The surface this binder covers on Drosophila melanogaster deoxynucleoside kinase is a patch of nonpolar strand residues flanked by helices and loops, with several aromatic rings and scattered charges. The binder is a helical miniprotein of 67 residues. All structures and effects on binding here are a prediction model's presumably reasonable guesses, not measurements.

Target sequence: MAEAASCARKGTKYAEGTQPFTVLIEGNIGSGKTTYLNHFEKYKNDICLLTEPVEKWRNVNGVNLLELMYKDPKKWAMPFQSYVTLTMLQSHTAPTNKKLKIMERSIFSARYCFVENMRRNGSLEQGMYNTLEEWYKFIEESIHVQADLIIYLRTSPEVAYERIRQRARSEESCVPLKYLQELHELHEDWLIHQRRPQSCKVLVLDADLNLENIGTEYQRSESSIFDAISSNQQPSPVLVSPSKRQRVAR

Starting binder: MEITEEQREELRRLLRELREAVPPEEREPAMRLVRFLYKIMVGNFPGFLDALEVFVEKEKREKRRRQ

Structure prediction before any mutation:
Amino acid sequence: MAEAASCARKGTKYAEGTQPFTVLIEGNIGSGKTTYLNHFEKYKNDICLLTEPVEKWRNVNGVNLLELMYKDPKKWAMPFQSYVTLTMLQSHTAPTNKKLKIMERSIFSARYCFVENMRRNGSLEQGMYNTLEEWYKFIEESIHVQADLIIYLRTSPEVAYERIRQRARSEESCVPLKYLQELHELHEDWLIHQRRPQSCKVLVLDADLNLENIGTEYQRSESSIFDAISSNQQPSPVLVSPSKRQRVAR
Amino acid sequence: MEITEEQREELRRLLRELREAVPPEEREPAMRLVRFLYKIMVGNFPGFLDALEVFVEKEKREKRRRQ
């Protein structure tokens, strides 16, 4: 009993074992994260691919917290963001034997973009915001969250707005452009201007351009690049000393 | 977009460093991850090289920890 309670009180380990090389896919609502990640579904047997756990948010023991949050954010933002943080931690700490984990979003975007926007727009009263921040500080101190690389799907709010209209979740069907502009600035502050702590390297994909051509780029033959480079990586031929330099016609 | 000779030399260097950092039995799994990093970057070859460098540096740190 005492040893089990002691392990629970340490709160330093949620995952069983170490986490693999972990890539976080970040970007605004409507940035094309789903389109981007859909190209990797066929590799799901080789990689640990964890999409945003929206279905968990829609069904918390029969309650759709996502819907409640959009309908009455002042009442529901705090419970919603608490649950988002819990489900993201479950994804961060989920054990896997795969050598690569790809996650759609993270506790970092929840904290730096969504919770912060809710503070700015008044959806989170100060005491609620302070409470969430104390939980984030505790998590930061107590749980190792693996992040080796962030890929930022950088999208203009206008492009994101059009993409949402084409495929929006029912709860997001009325998301205004201004909301997307606010979230865009928070992603920029975090990932471009580095106004938040950086957990790892951030690589920017121009999602307005790159995702437009994703099918074409995805079909590019990787074998010609790697086969040519692999052959050049053969052990060097035994080299004669530099004083025997050949003048070989090329 | 064409890959420059400087970029090819950087890739060769990074792959050599990776091979030296991983045990022989882990080289093929490591190369599979390298190919996924290429796919993740969606034709952004400079971005792919940056991602590969992150992976190589992680493997170098793990080699030192094992020693």
């Amino acid at each position: 009993m005492a040893e089990a309670a002691s392990c629970a009180r340490k709160g330093t380990k949620y995952a069983e074992g170490t986490q693999p090389f972990t890539v976080l896919i970040e970007g605004n609502i409507g940035s094309g994260k789903t389109t981007y990640l859909n190209h990797f579904e066929k590799y799901k047997n080789d990689i640990c691919l964890l999409t945003e756990p929206v279905e968990k948010w829609r069904n918390v023991n029969g309650v759709n917290l996502l819907e409640l949050m959009y309908k009455d954010p002042k009442k529901w933002a705090m419970p919603f963001q608490s649950y988002v943080t819990l489900t993201m931690l479950q994804s961060h700490t989920a054990p896997t034997n795969k050598k690569l984990k790809i996650m759609e979003r993270s506790i970092f975007s929840a904290r730096y973009c969504f919770v912060e926007n809710m503070r700015r727009n008044g959806s989170l009263e100060q005491g609620m915001y302070n409470t969430l921040e104390e939980w984030y500080k505790f998590i930061e101190e107590s749980i190792h969250v693996q992040a080796d690389l962030i890929i930022y799907l950088r999208t203009s709010p206008e492009v994101a707005y059009e993409r949402i209209r084409q495929r929006a979740r029912s709860e997001e069907s009325c998301v205004p452009l201004k909301y997307l502009q606010e979230l865009h600035e928070l992603h920029e502050d975090w990932l471009i201007h580095q106004r938040r702590p950086q957990s790892c390297k951030v690589l920017v994909l121009d999602a307005d351009l790159n995702l437009e051509n994703i099918g074409t780029e995805y079909q590019r033959s990787e074998s010609s690049i790697f086969d040519a480079i692999s052959s050049n990586q053969q052990p060097s031929p035994v080299l004669v000393s530099p004083s025997k330099r050949q003048r070989v016609a090329r | 977009m064409e890959i420059t000779e400087e970029q090819r030399e950087e890739l060769r260097r990074l792959l050599r460093e990776l091979r030296e950092a991983v045990p022989p039995e882990e080289r093929e799994p490591a190369m599979r991850l390298v190919r996924f990093l290429y796919k993740i970057m969606v034709g952004n070859f400079p971005g792919f090289l940056d991602a590969l460098e992150v992976f190589v540096e992680k493997e170098k740190r793990e080699k030192r920890r094992r020693q």

At the start, the binder's second helix supplies most of the interface, and its third helix reaches target F21, D148 and K201. Each variant is made from the best design so far and compared with it. Swaps are always in the binder, and kinase residues are marked as the target's.

Q: R12 in helix 1 only grazes target I229, N232 and Q233, and E26 in helix 2 has no lasting contact. What does R12E + E26D do?

A: The modelled interface is about as good as before, and the starting design stays. Neither new residue holds on to the target, which probably explains why even a charge reversal matters little.

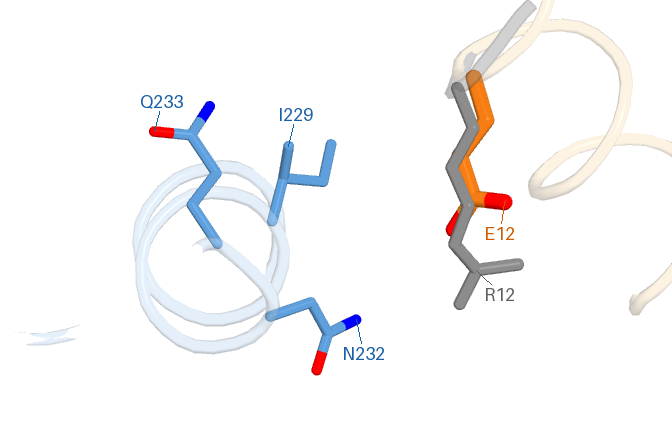
R12E near target I229, N232 and Q233, with the old side chain in gray, the new one in orange and target residues in blue. These views use one predicted model apiece and draw its polar contacts as dashes; the text counts only contacts that most of the models share.

Q: Y38 in helix 2 lies against target E222, I225 and F226. In helix 3, G47 skims target L203 and F55 rests on target F21. How does Y38T + G47F + F55S fare?

A: It is computed to be strongly unfavorable, and the binder cannot be placed reliably. Trading two rings for small polar groups may remove too much packing, though the bulk added at position 47 could also contribute.

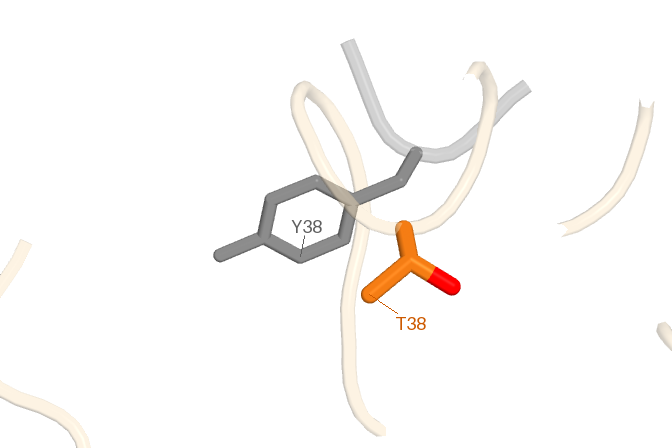
Y38T, with the old binder laid onto the new pose and no target residue close enough to draw.

Q: I3, in the opening loop, touches target I225, while F55 meets target F21. What happens when both grow, in I3F + F55W?

A: The modelled interface deteriorates sharply, leaving no trustworthy binding geometry. The larger rings may not fit, but there are no dependable contacts to show which is responsible.

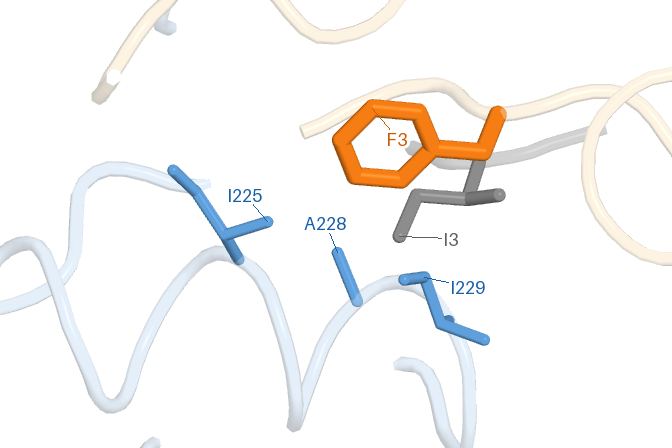
I3F near target I225, A228 and I229, with the old binder laid onto the new pose.

Q: L33 in helix 2 contacts target F21 and L100, Y38 covers target E222, I225 and F226, and K58 in helix 3 reaches target F21 and D148. What follows from L33W + Y38N + K58M?

A: This variant is expected to reduce affinity greatly, and its placement is uncertain. Losing the ring at position 38 is again a plausible cause, although the other swaps cannot be cleared.

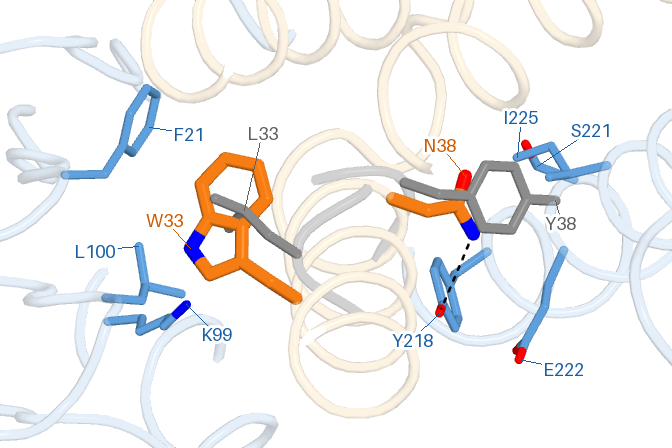
Y38N and L33W with target F21, L100, Y218, E222 and I225.

Q: F36 in helix 2 sits among target Y43, D46, I47 and L100, and F55 leans on target F21. What if both become branched aliphatic residues, in F36I + F55V?

A: Predicted affinity is essentially unchanged, and the swaps are not kept. I36 retains target Y43, I47 and L100, binder R32 picks up target D46, and V55 still reaches target F21. Nonpolar contact without a ring seems sufficient at both positions.

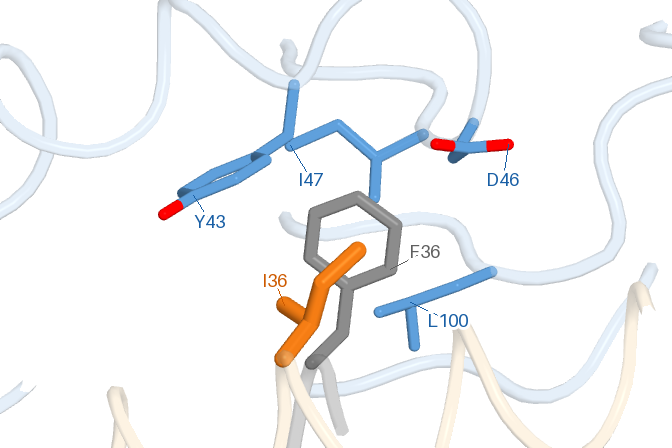
F36I among target Y43, D46, I47 and L100.

Q: L15 in helix 1 brushes target I229 and Q233. F55 and K58 share target F21, and K58 also touches target D148. How does L15N + F55V + K58Q compare?

A: It is computed to be highly unfavorable, with no reliable docked arrangement. Since F55V is tolerated in the previous variant, suspicion falls on the lost charge at 58 or on asparagine at 15, a poor helix former that might loosen the binder's fold.

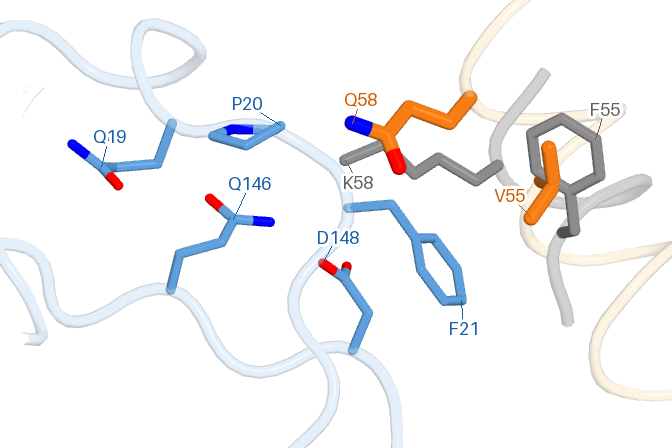
K58Q and F55V near target P20, F21, Q146 and D148.

Q: R16 in helix 1 lightly touches target Q233, R35 in helix 2 lies along target E222 and F226, and A51 in helix 3 just reaches target L149 and L203. What does R16N + R35Q + A51W bring?

A: The modelled interface deteriorates severely, and the binder's position becomes doubtful. Tryptophan may crowd the space that alanine occupies, and glutamine removes a positive charge beside target E222, but neither effect is isolated.

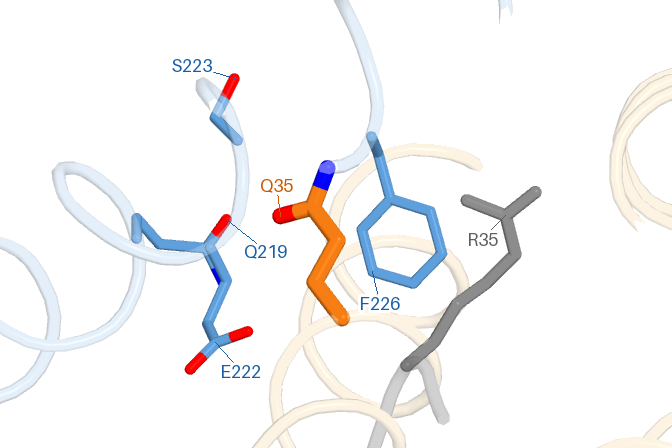
R35Q beside target Q219, E222, S223 and F226.

Q: F36 touches target Y43, D46, I47 and L100. K39 in helix 2 meets target Y43 and Y218 and forms a salt bridge with target E222, while D50 in helix 3 adjoins target K201 and L203. What comes of F36L + K39I + D50W?

A: It is expected to reduce affinity. The binder shifts, with L36 and W50 keeping their predecessors' partners. I39 lies against target F40 and Y43 but cannot form the salt bridge, a likely source of the loss.

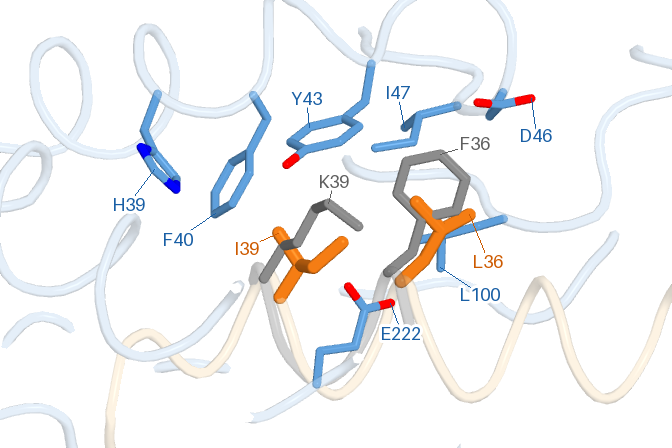
F36L and K39I with target F40, Y43, I47, L100 and E222.

Q: P29 in helix 2 has no stable contact, V42 in the following loop touches target Y36 and I214, and D50 sits against target K201 and L203. What is the effect of P29E + V42G + D50E?

A: The modelled interface improves greatly, making this the best design so far. E29 reaches target K99, G42 only skims target Y218, and E50 keeps both partners while adding a salt bridge to target K201. The longer acid probably reaches that lysine more easily, and removing proline may steady the helix. All three swaps carry forward, with their separate contributions unknown.

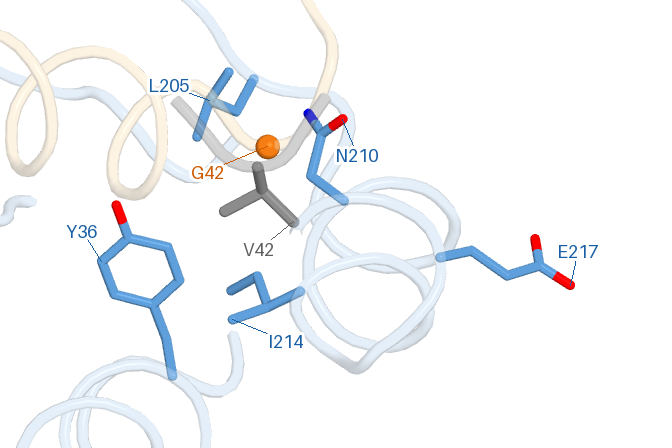
V42G near target Y36, L205 and I214.

Q: R35 now rests on target F226 and forms a salt bridge with target E222, while G42 hardly reaches target Y218. What about R35Y + G42F?

A: It is computed to be slightly favorable, and both swaps are kept. In a shifted pose, Y35 hydrogen-bonds to target E222 and stays on target F226. F42 nestles among target Y36, H39, F40, I214 and G215. Filling this partly aromatic site may help, perhaps offset by binder V34 and Y38 leaving target F226.

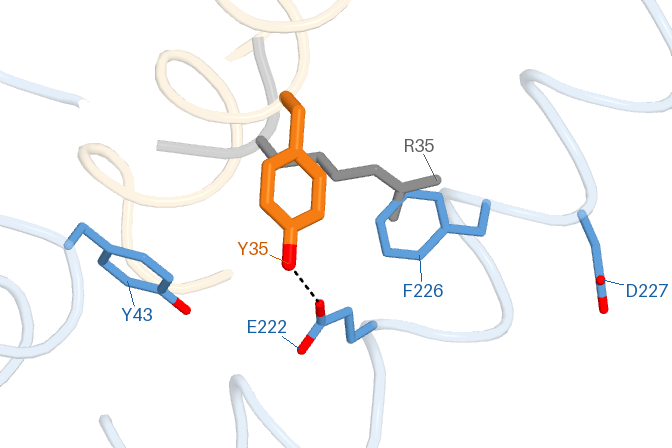
R35Y beside target Y43, E222, F226 and D227.

Q: R19 in helix 1 touches the like-charged target R250. K39 lies along target F40, hydrogen-bonds to target Y43 and Y218, and pairs with target E222. Where does R19Q + K39F lead?

A: It is expected to reduce affinity substantially. Q19 meets target Q234, and F39 touches the lysine's former neighbors plus target P242. However, the ring supplies neither hydrogen bonds nor a salt bridge, which probably outweighs any relief of charge repulsion.

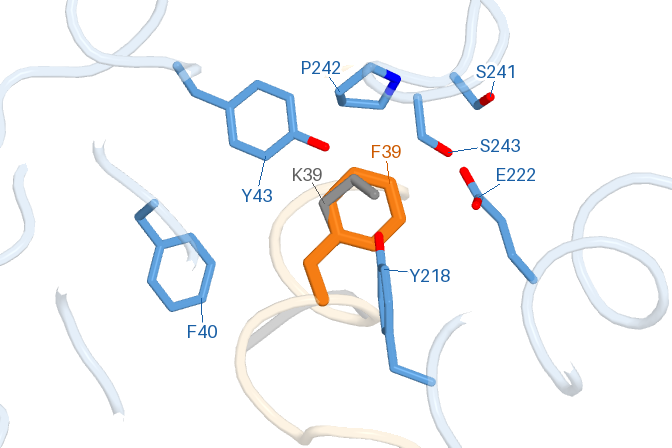
K39F among target F40, Y43, Y218, E222 and P242.

Q: R12 now makes a backbone hydrogen bond with target N232, L33 touches target F21 and L100, and Y35 engages target E222 and F226. How does R12E + L33V + Y35R turn out?

A: It is computed to be roughly neutral and is not adopted. The pose moves, and R35 forms salt bridges with target E222 and D227. Meanwhile E12 only grazes target I229, and V33 exchanges target F21 for target K99. The gains and losses may cancel.

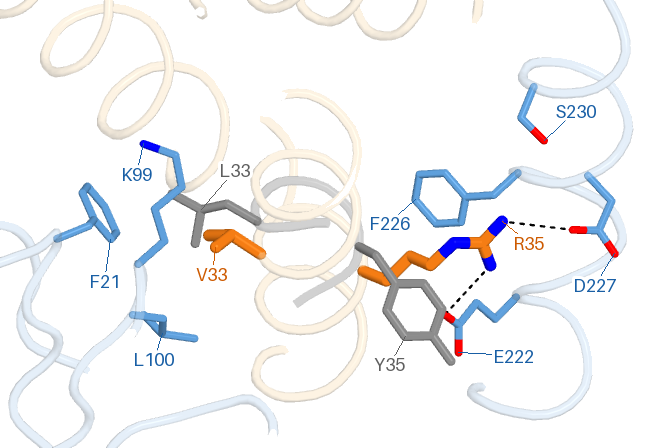
Y35R and L33V with target F21, K99, L100, E222, F226 and D227.

Q: In the opening loop, E2 has no persistent partner and I3 touches target I225. Y35 still hydrogen-bonds to target E222. What does E2R + I3V + Y35R do?

A: The modelled interface improves slightly, and this becomes the best design so far. The binder shifts, with R35 bridging target E222 and D227 while lying on target F226. R2 stays free, and V3 merely brushes target Y218 and I225. The salt bridges may help, but they also appear in the preceding neutral variant, so Y35R cannot take sole credit.

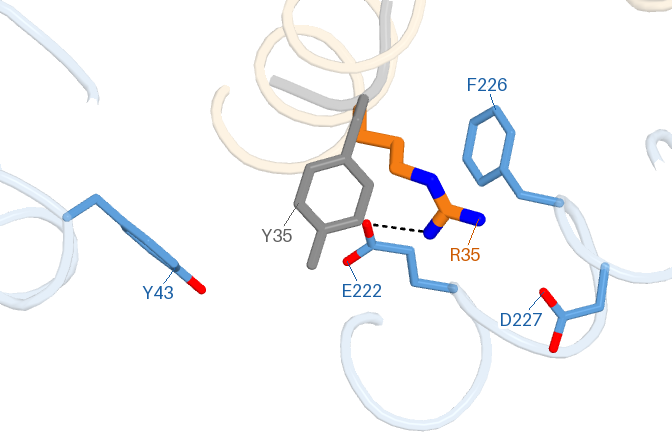
Y35R next to target Y43, E222, F226 and D227.

Q: L33 meets target F21 and L100. Y38 covers target E222, I225 and F226 and hydrogen-bonds to the backbone of target Y218, while I40 in helix 2 sits on target V23, F40 and I151. What results from L33V + Y38F + I40L?

A: Little change in affinity is expected, and the best design so far stands. V33 touches target K99 and L100, F38 keeps the ring's packing, and L40 fits against target Y36, F40, I102 and I151. The tyrosine's hydrogen bond appears dispensable in this combination.

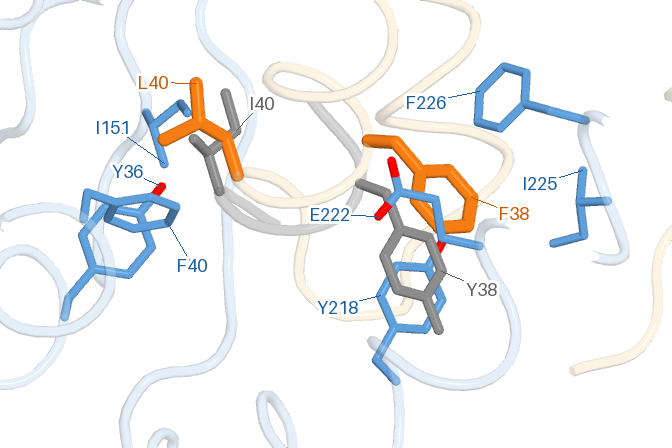
I40L and Y38F with target Y36, F40, I151, Y218, I225 and F226.

Q: Y38 lies on the target helix bearing Y218 and F226, I40 contacts target V23, F40 and I151, and M41 ends helix 2 against target L203 and L205. How does Y38L + I40Y + M41Y perform?

A: It is computed to be very unfavorable, and no credible pose emerges. Tyrosines may be too bulky and polar for these nonpolar strands, and position 38 loses its ring as well.

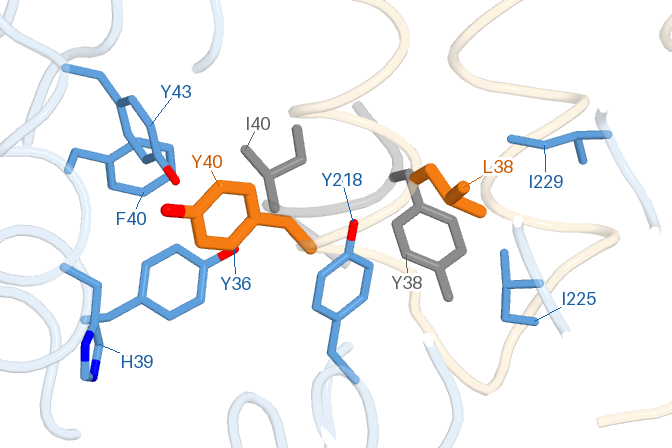
I40Y and Y38L near target Y36, F40, Y43, Y218 and I225.

Q: E29 touches target K99, L33 touches target F21 and L100, and K39 runs past target F40 and Y43 to pair with target E222. What happens with E29S + L33V + K39W?

A: The modelled interface deteriorates. S29 nearly lets go of target K99, which V33 now contacts. W39 keeps the aromatic neighbors but offers target E222 a hydrogen bond in place of a salt bridge. Because L33V appears in neutral variants, the lost charges are the likelier cause.

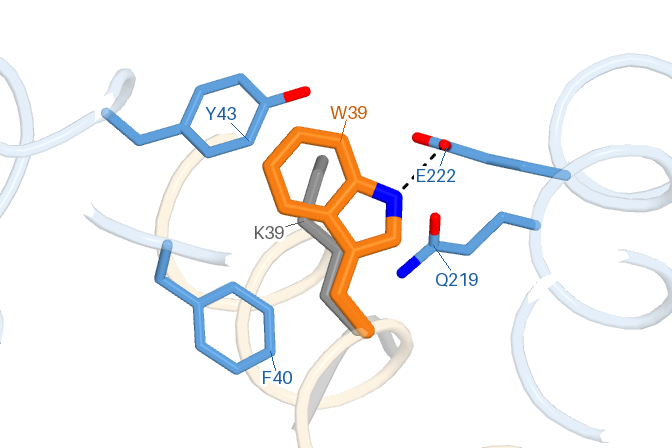
K39W beside target F40, Y43, Q219 and E222.

Q: I40 rests on target V23, F40 and I151 and makes a backbone hydrogen bond to target Y36. P46 in helix 3 has no regular contact. What does I40L + P46A change?

A: Predicted affinity holds about level, and neither swap is retained. L40 preserves those interactions and adds packing against target Y36 and I102, suggesting that either aliphatic shape fills the site adequately.

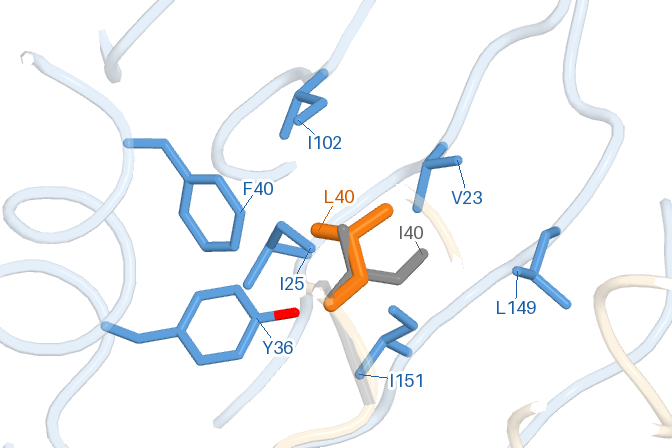
I40L among target V23, Y36, F40, I102 and I151.

Q: F36 lies against target Y43, D46, I47 and L100, and K39 holds its salt bridge to target E222. What is the result of F36L + K39W?

A: It is expected to reduce affinity. L36 loses target D46, while W39 hydrogen-bonds to target Y43 and E222 and touches target Q219. As with the other replacements of K39, the missing charge is a plausible reason, though F36L may contribute.

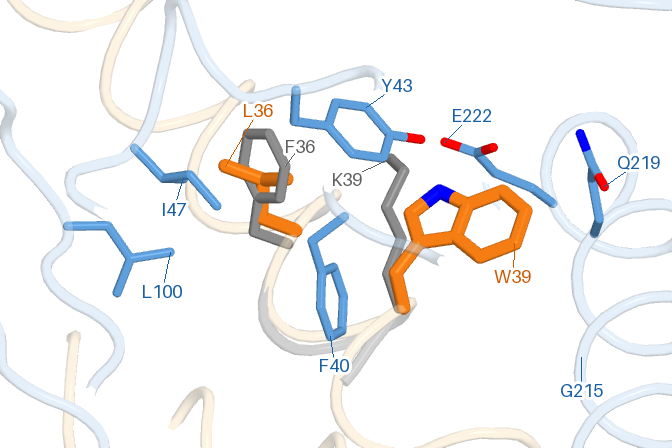
K39W and F36L with target Y43, I47, L100, Q219 and E222.

The best design overall is the one produced by E2R + I3V + Y35R. It differs from the start by E2R + I3V + P29E + V42F + D50E and is computed to be far more favorable, with a confidently predicted interface.

Final binder: MRVTEEQREELRRLLRELREAVPPEEREEAMRLVRFLYKIMFGNFPGFLEALEVFVEKEKREKRRRQ

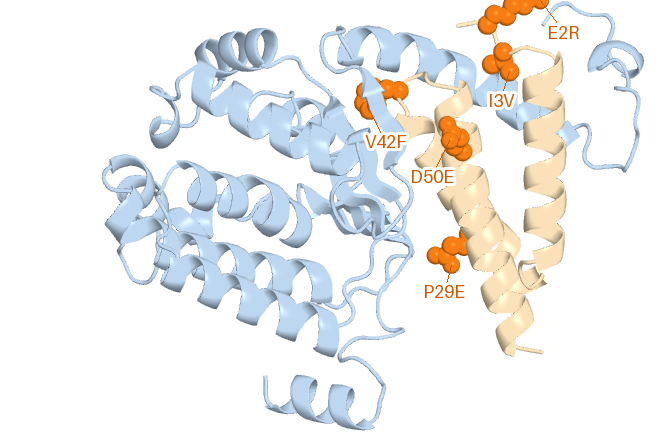
The final complex, with the target in pale blue, the binder in pale orange and side chains that differ from the start as orange spheres.

The predictions favor a second helix that combines nonpolar packing with well-placed positive charges. They prefer an aromatic ring at binder position 38 against target I225 and F226, isoleucine or leucine at 40 near target I151, and methionine retained at 41 over target L203 and L205. Lysine at 39 pairs with target E222, and arginine at 35 can reach target E222 and D227, although tyrosine also serves there. Binder positions 33, 36 and 55 accept somewhat smaller nonpolar side chains.

Around this core, the favored design places glutamates at 29 and 50 beside target K99 and K201, phenylalanine at 42 near target Y36 and F40, and lysine at 58 against target D148. Since the swaps come in groups, cautions about single positions remain inferences. Still, the predictions argue against replacing binder K39 with a hydrophobic residue, removing the ring at 38, putting tyrosines at 40 and 41, or crowding positions 33, 51 and 55 with tryptophan.